The target is an HPt domain-containing protein from Pseudomonas: MHTLVGSEPTMLQHILSELLSNNRTDLQTLETLLRDQATAELSELAHRIKGAARVVKGEQLVESCRQLEDACQSPDLNMPLVSDCVEQVKQAIVTLEQQLLEQYDGSAPLAG

The starting design is a 78-residue minibinder: HPPSRLAELQIAEFHILLNRDPEAAKAEFERLVEAAKGGISSEERRVLAAKGILYEAHKNGEDIDEEIVDRIYAILRQ

A model of the two together, with the target as the first chain:
Amino acid sequence: MHTLVGSEPTMLQHILSELLSNNRTDLQTLETLLRDQATAELSELAHRIKGAARVVKGEQLVESCRQLEDACQSPDLNMPLVSDCVEQVKQAIVTLEQQLLEQYDGSAPLAG
Amino acid sequence: HPPSRLAELQIAEFHILLNRDPEAAKAEFERLVEAAKGGISSEERRVLAAKGILYEAHKNGEDIDEEIVDRIYAILRQ
Repeated sequence: MHTLVGSEPTMLQHILSELLSNNRTDLQTLETLLRDQATAELSELAHRIKGAARVVKGEQLVESCRQLEDACQSPDLNMPLVSDCVEQVKQAIVTLEQQLLEQYDGSAPLAG
Repeated sequence: HPPSRLAELQIAEFHILLNRDPEAAKAEFERLVEAAKGGISSEERRVLAAKGILYEAHKNGEDIDEEIVDRIYAILRQ
């Protein structure tokens, strides 16, 4: 029986695998919604990503998501700006992912 | 002082599960509550309470804003 906090290698690997899978889904959904110019849906997705980023203290991603939300909710919709904000959110997702992987690869037990 | 990074990742994973598969998240939370009856560490109890905050927010249709995250971290820092 593993603990709720868990320091076991299989729990960490499972959590990281789920986070990576979610990031791939978010990256693809951001692109699809941008291509479709679905700004209401983009704003909703940015809001959900922002919430998750706050939980892990991913400040760059939180700010990028806030900027994307603001761009999508502007009464003077500026699609070039929306596109730039989507790109910044995508970059922030990859950066946070790499930071988390580096931290846990360095602290995870070796194969055994 | 900061909570463990593993605790933060457990909370993030649970949040993702809540959004993608609420019935699985409910089942997982209920399993954890039942397992806790046999006794758990203070860190385990804090993580479970933090997951409870997310679970209730989702059940009530509340957005995860700064206030909810602050409540989660206040518990994790106990």

The site is mostly helical. The binder's first helix runs from target L12, L100 and Y104, past I15 and V55, to the polar N22 and T25. A binder loop and helix 4 meet the target stretch from H47 to K57. Every structure and binding outcome here is computed rather than measured.

## Variant 1: R5L

Problem: Binder R5, in helix 1, lies against target Q103 and Y104 and hydrogen-bonds to Q103 and the V56 backbone. What does R5L do?

Solution: Predicted binding is about the same, so the start remains the working design. L5 touches target L12, Q103 and Y104, and binder L9 reaches target L16. Added nonpolar contact may offset the lost hydrogen bonds.

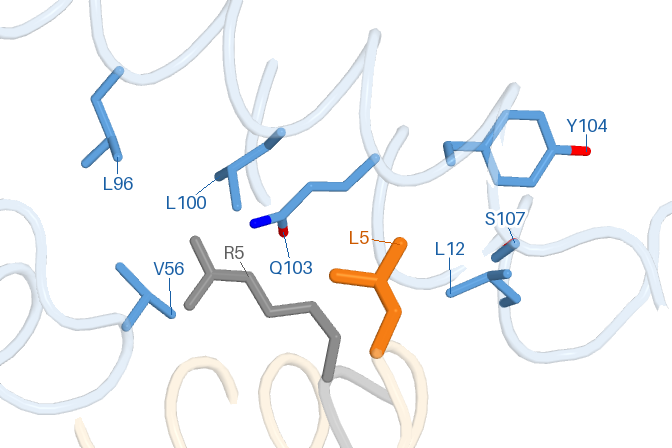
R5L near target L12, V56, Q103 and Y104, with the old side chain gray, the new one orange and target residues blue. Only one of the repeated predictions is pictured each time, with dashes for its possible hydrogen bonds; a bond that most other predictions lack is treated as absent in the text.

## Variant 2: I11V

Problem: Binder I11, in helix 1, rests on target V55. What happens when I11V trims one carbon?

Solution: Modelled binding hardly moves, and I11 stays. Valine only grazes V55, suggesting that the extra carbon contributes little.

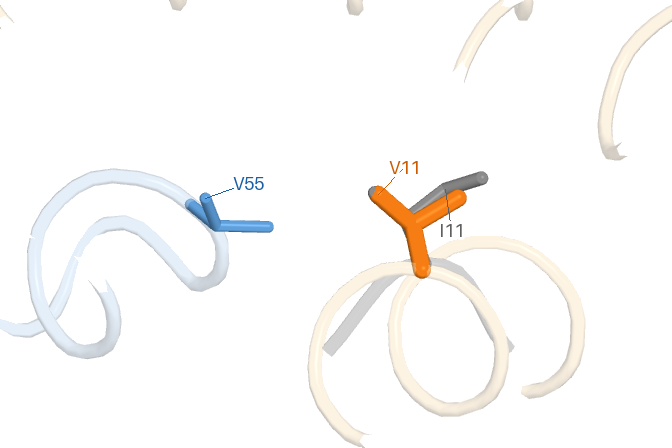
I11V beside target V55.

## Variant 3: A12D

Problem: Binder A12, in helix 1, lightly brushes target L19, V55 and V56. How does A12D fare?

Solution: The mutation is predicted to weaken binding greatly and is dropped. No reliable bound arrangement emerges. A likely cause is that aspartate must shed water among these nonpolar side chains, with nothing to satisfy its charge.

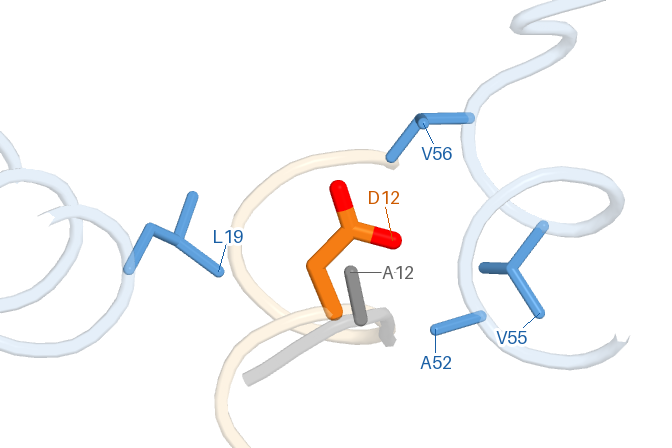
A12D laid onto the earlier design's pose, near target L19, A52, V55 and V56.

## Variant 4: R20E, E44D, I64M

Problem: Binder R20, in helix 1, hydrogen-bonds to target N22 and T25. Binder E44, in helix 3, has no consistent partner, and loop residue I64 sits on target G51. What do R20E, E44D and I64M do together?

Solution: Predicted binding weakens sharply, and none is kept. The binder cannot be placed with confidence. Reversing the charge at position 20, near target D26, is a plausible cause, but the three effects cannot be separated.

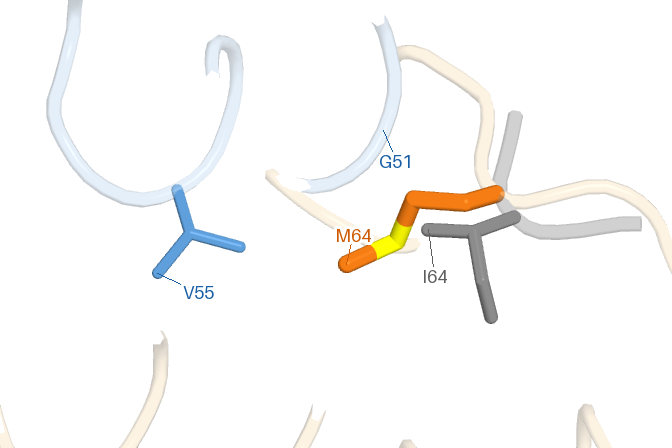
I64M beside target G51 and V55.

## Variant 5: R5W, A12I, R20L

Problem: Along helix 1, R5 meets target V56, Q103 and Y104, A12 skims target L19, V55 and V56, and R20 bonds to target N22 and T25. What follows from making all three more hydrophobic with R5W, A12I and R20L?

Solution: The set is predicted to weaken binding greatly and is discarded. There is no dependable model of the complex. Crowding at position 5 or 12 could contribute, as could lost hydrogen bonds at 20.

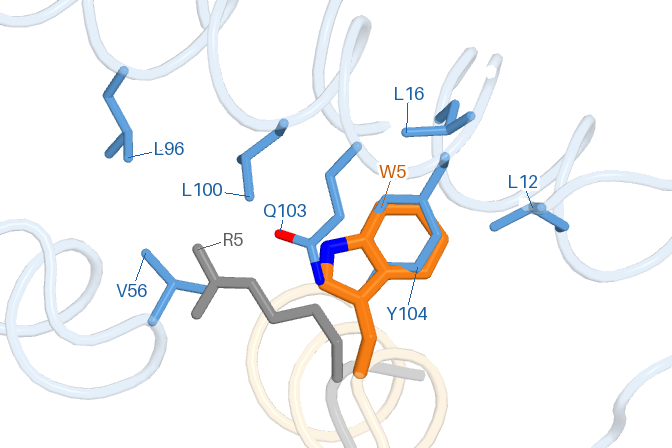
R5W laid onto the earlier design's pose, near target L12, L100, Q103 and Y104.

## Variant 6: E13R

Problem: Binder E13, in helix 1, leans on target I15. What does the charge reversal E13R do?

Solution: It is predicted to strengthen binding and joins the working design. R13 keeps the I15 contact and forms a salt bridge with target E18, while binder L9 gains target L16. Replacing a negative charge with a positive one near E18 probably explains the gain.

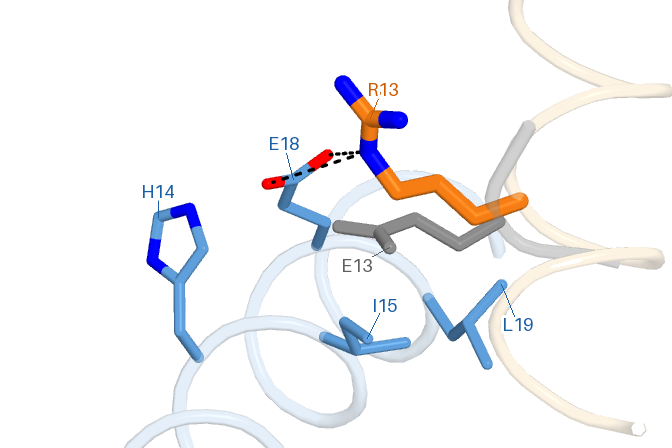
E13R beside target I15 and E18.

## Variant 7: R20L

Problem: Binder R20 now hydrogen-bonds to target N22 and lies against T25. How does R20L fare alone?

Solution: Binding is predicted to weaken, so R20 stays. Leucine hardly reaches N22, and its side chain cannot hydrogen-bond. This end of the site seems to suit a long, polar donor.

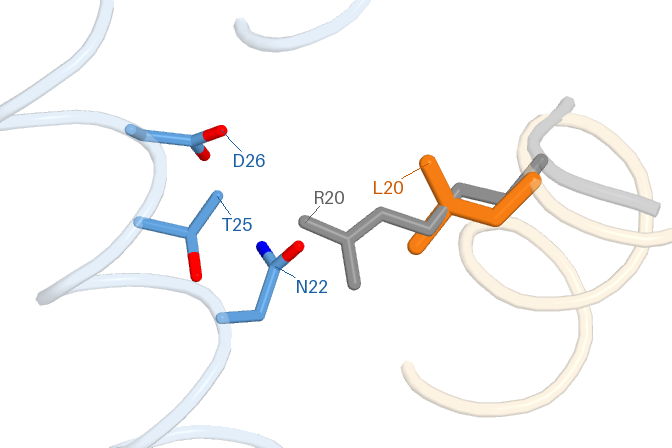
R20L near target N22, T25 and D26.

## Variant 8: L9F

Problem: Binder L9, in helix 1, nestles against target L16 and L19. What happens when L9F puts a ring there?

Solution: The ring is predicted to weaken binding, and L9 is retained. F9 keeps both contacts and adds target L12, I15 and L100, so contacts alone do not explain the result. The rigid ring may fit less comfortably between the helices.

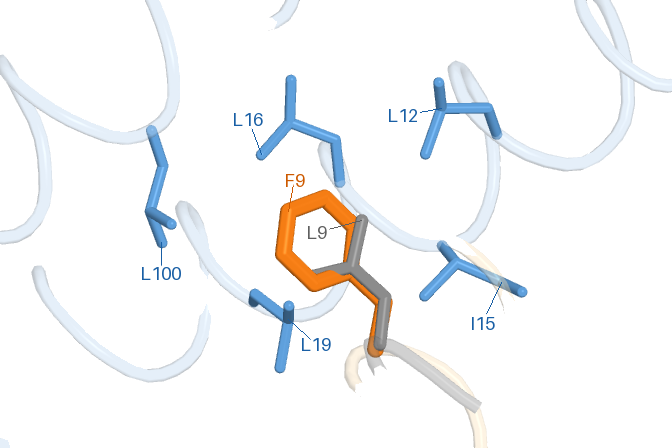
L9F among target L12, I15, L16, L19 and L100.

## Variant 9: D65W

Problem: Binder D65, in the loop before helix 4, only grazes target R54. What does D65W change?

Solution: Predicted binding weakens, and the mutation is left behind. Tryptophan likewise just brushes R54. Binder R5 gains a hydrogen bond to the target V56 backbone and binder A12 meets target V55, while binder L9 loses target L16. These shifts give no clear cause, though the large ring may remain unfavorably exposed.

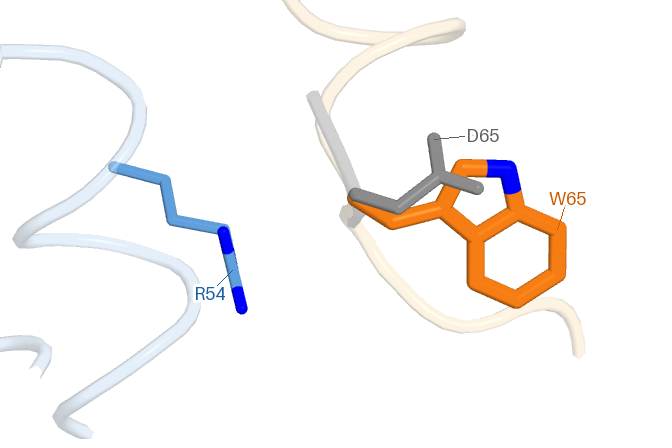
D65W beside target R54.

## Variant 10: Y73W

Problem: Binder Y73, in helix 4, hydrogen-bonds to the target V55 backbone and lies along K57. How does Y73W compare?

Solution: It is predicted to weaken binding, so tyrosine stays. W73 keeps both interactions, but binder Q10 loses contact with target I15. Accommodating the larger ring may shift the binder a little.

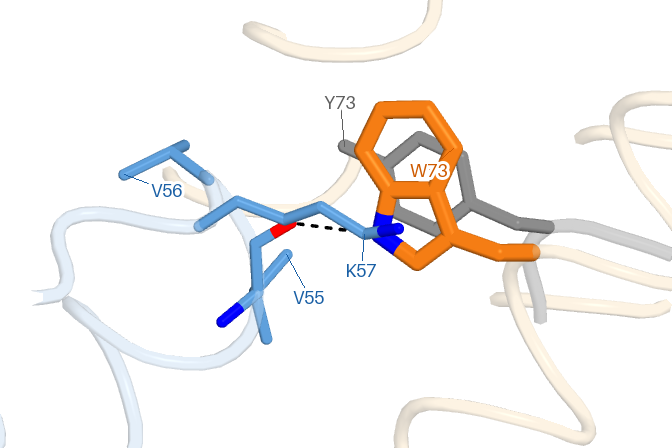
Y73W near target V55, V56 and K57.

## Variant 11: H15L

Problem: Binder H15, in helix 1, covers target G51 and A52. What is the effect of H15L?

Solution: This mutation is predicted to strengthen binding greatly and enters the working design. L15 touches the same residues, while binder L9 loses target L16. The gain probably comes from chemistry: glycine and alanine offer no side-chain hydrogen bonds, and leucine can cover them without burying polar nitrogens.

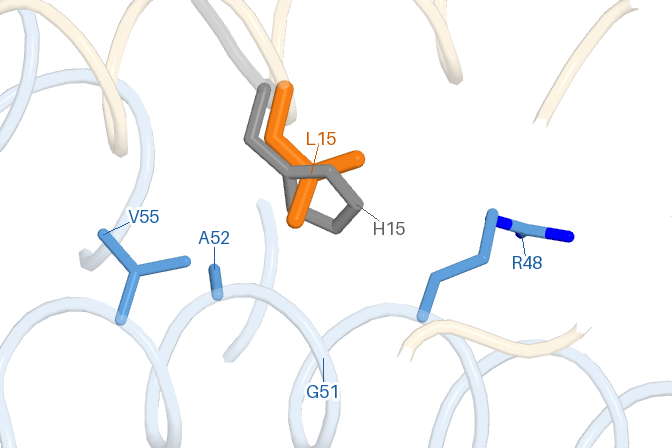
H15L over target G51 and A52, with R48 and V55 nearby.

## Variant 12: R5F, E8V, D65T

Problem: Binder R5 now rests on target Q103. Its helix 1 neighbor E8 skims target V55 and V56, and binder D65 skims target R54. What do R5F, E8V and D65T do together?

Solution: They are predicted to strengthen binding, and all three are carried forward. F5 contacts target L12, L100, Q103, Y104 and L110, V8 settles against target V55, V56 and L110, and T65 still only grazes R54. Elsewhere, binder L9 trades target L100 for L16, binder V69 gains target V55, and binder R13 packs less closely with target E18. Better nonpolar coverage is a likely reason, but this variant cannot credit any single mutation.

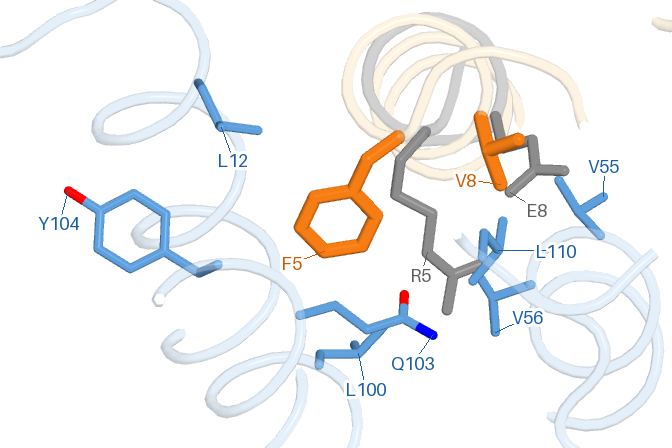
R5F and E8V near target L12, V55, V56, Y104 and L110.

## Variant 13: I11Y

Problem: Binder I11 still rests on target V55. What does the aromatic swap I11Y do?

Solution: Binding is predicted to weaken greatly, and I11 stays. Tyrosine scarcely meets V55, binder A12 loses its V55 contact, and binder E66 loses its packing and salt bridge with target R54. A bridge does form between binder D70 and target K57. Since valine was tolerated, tyrosine's bulk may be displacing neighboring parts of the interface.

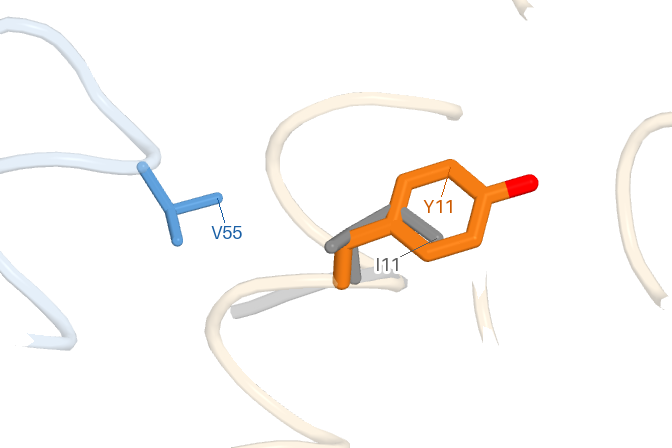
I11Y beside target V55.

## Variant 14: V8E

Problem: Binder V8 contacts target V55, V56 and L110. What happens when V8E restores glutamate, with F5 and T65 still present?

Solution: The reversal is predicted to weaken binding, so V8 remains. E8 makes only glancing contact with V55 and V56, although binder R13 regains packing against target E18. This isolates a contribution from valine, probably because it matches the nonpolar patch better than a charged group does.

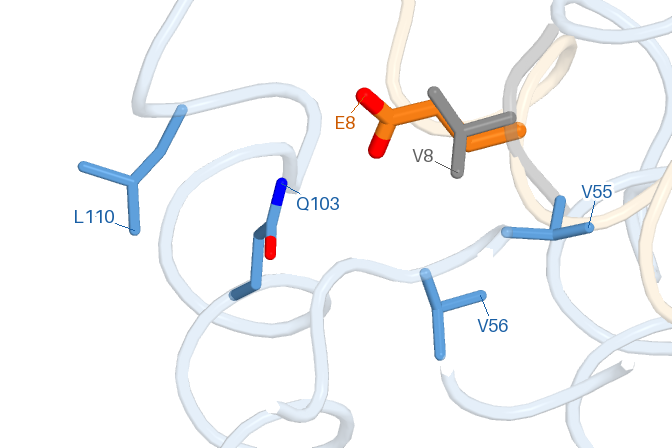
V8E near target V55, V56, Q103 and L110.

## Variant 15: F5L

Problem: Binder F5 touches target L12, L100, Q103, Y104 and L110. How does F5L fare?

Solution: Predicted binding is essentially unchanged, and the working design keeps F5. L5 gives up L100 and L110, but binder L9 picks up L100. The ring appears dispensable, perhaps because a neighbor can cover part of the same surface.

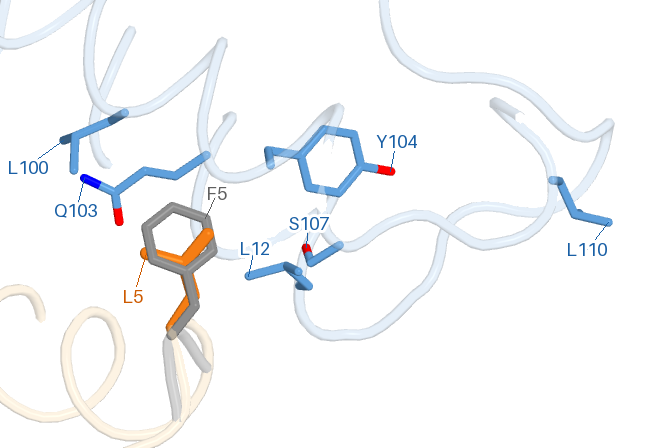
F5L among target L12, L100, Q103, Y104 and L110.

## Variant 16: N19G

Problem: Binder N19, in helix 1, lies against target R48. What happens when N19G removes the side chain?

Solution: Modelled binding holds about level, and N19 stays. Glycine hardly contacts R48, and binder E66 loses its packing against target R54. Neither packing contact seems essential.

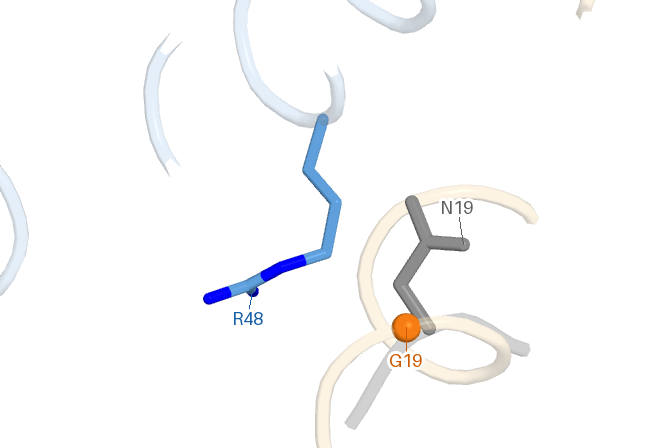
N19G beside target R48.

## The final design

The best design overall carries R5F, E8V, E13R, H15L and D65T, and is predicted to bind far more strongly than the start.

Its sequence is: HPPSFLAVLQIARFLILLNRDPEAAKAEFERLVEAAKGGISSEERRVLAAKGILYEAHKNGEDITEEIVDRIYAILRQ

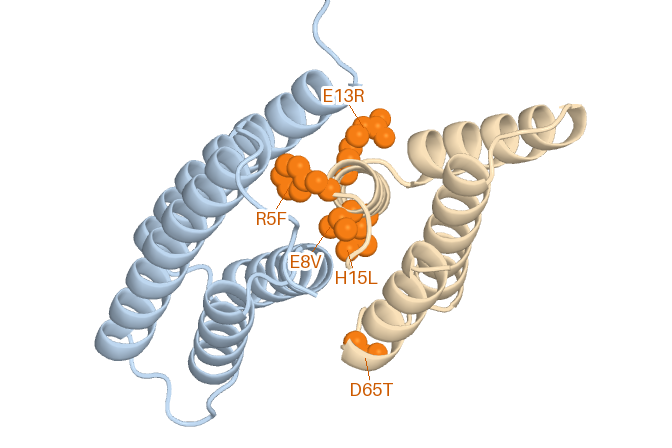
The final complex, with the target pale blue, the binder pale orange and side chains that differ from the start as orange spheres.

## What this target wants

The predictions favor a first helix with modestly sized nonpolar side chains at its center. The clearest gains come from binder L15 over target G51 and A52, and binder V8 against target V55, V56 and L110. Between them, the binder does well with leucine at 9, isoleucine or valine at 11, and alanine at 12. Position 5 is more permissive, with leucine matching arginine in one design and phenylalanine in another.

Around that center, the models favor complementary polar groups: binder R13 for target E18, and binder R20 for target N22 and D26, with which it forms a salt bridge in the final complex. On the other flank, binder Y73 bonds to the target V55 backbone. Binder D63 and E66 pair with target H47 and R54, though neither was varied.

The predictions argue against acidic residues at binder positions 8, 12 and 13, leucine at 20, and larger aromatic side chains at 9, 11, 65 and 73. Matching the size and polarity of each patch appears to matter more than touching more of the target.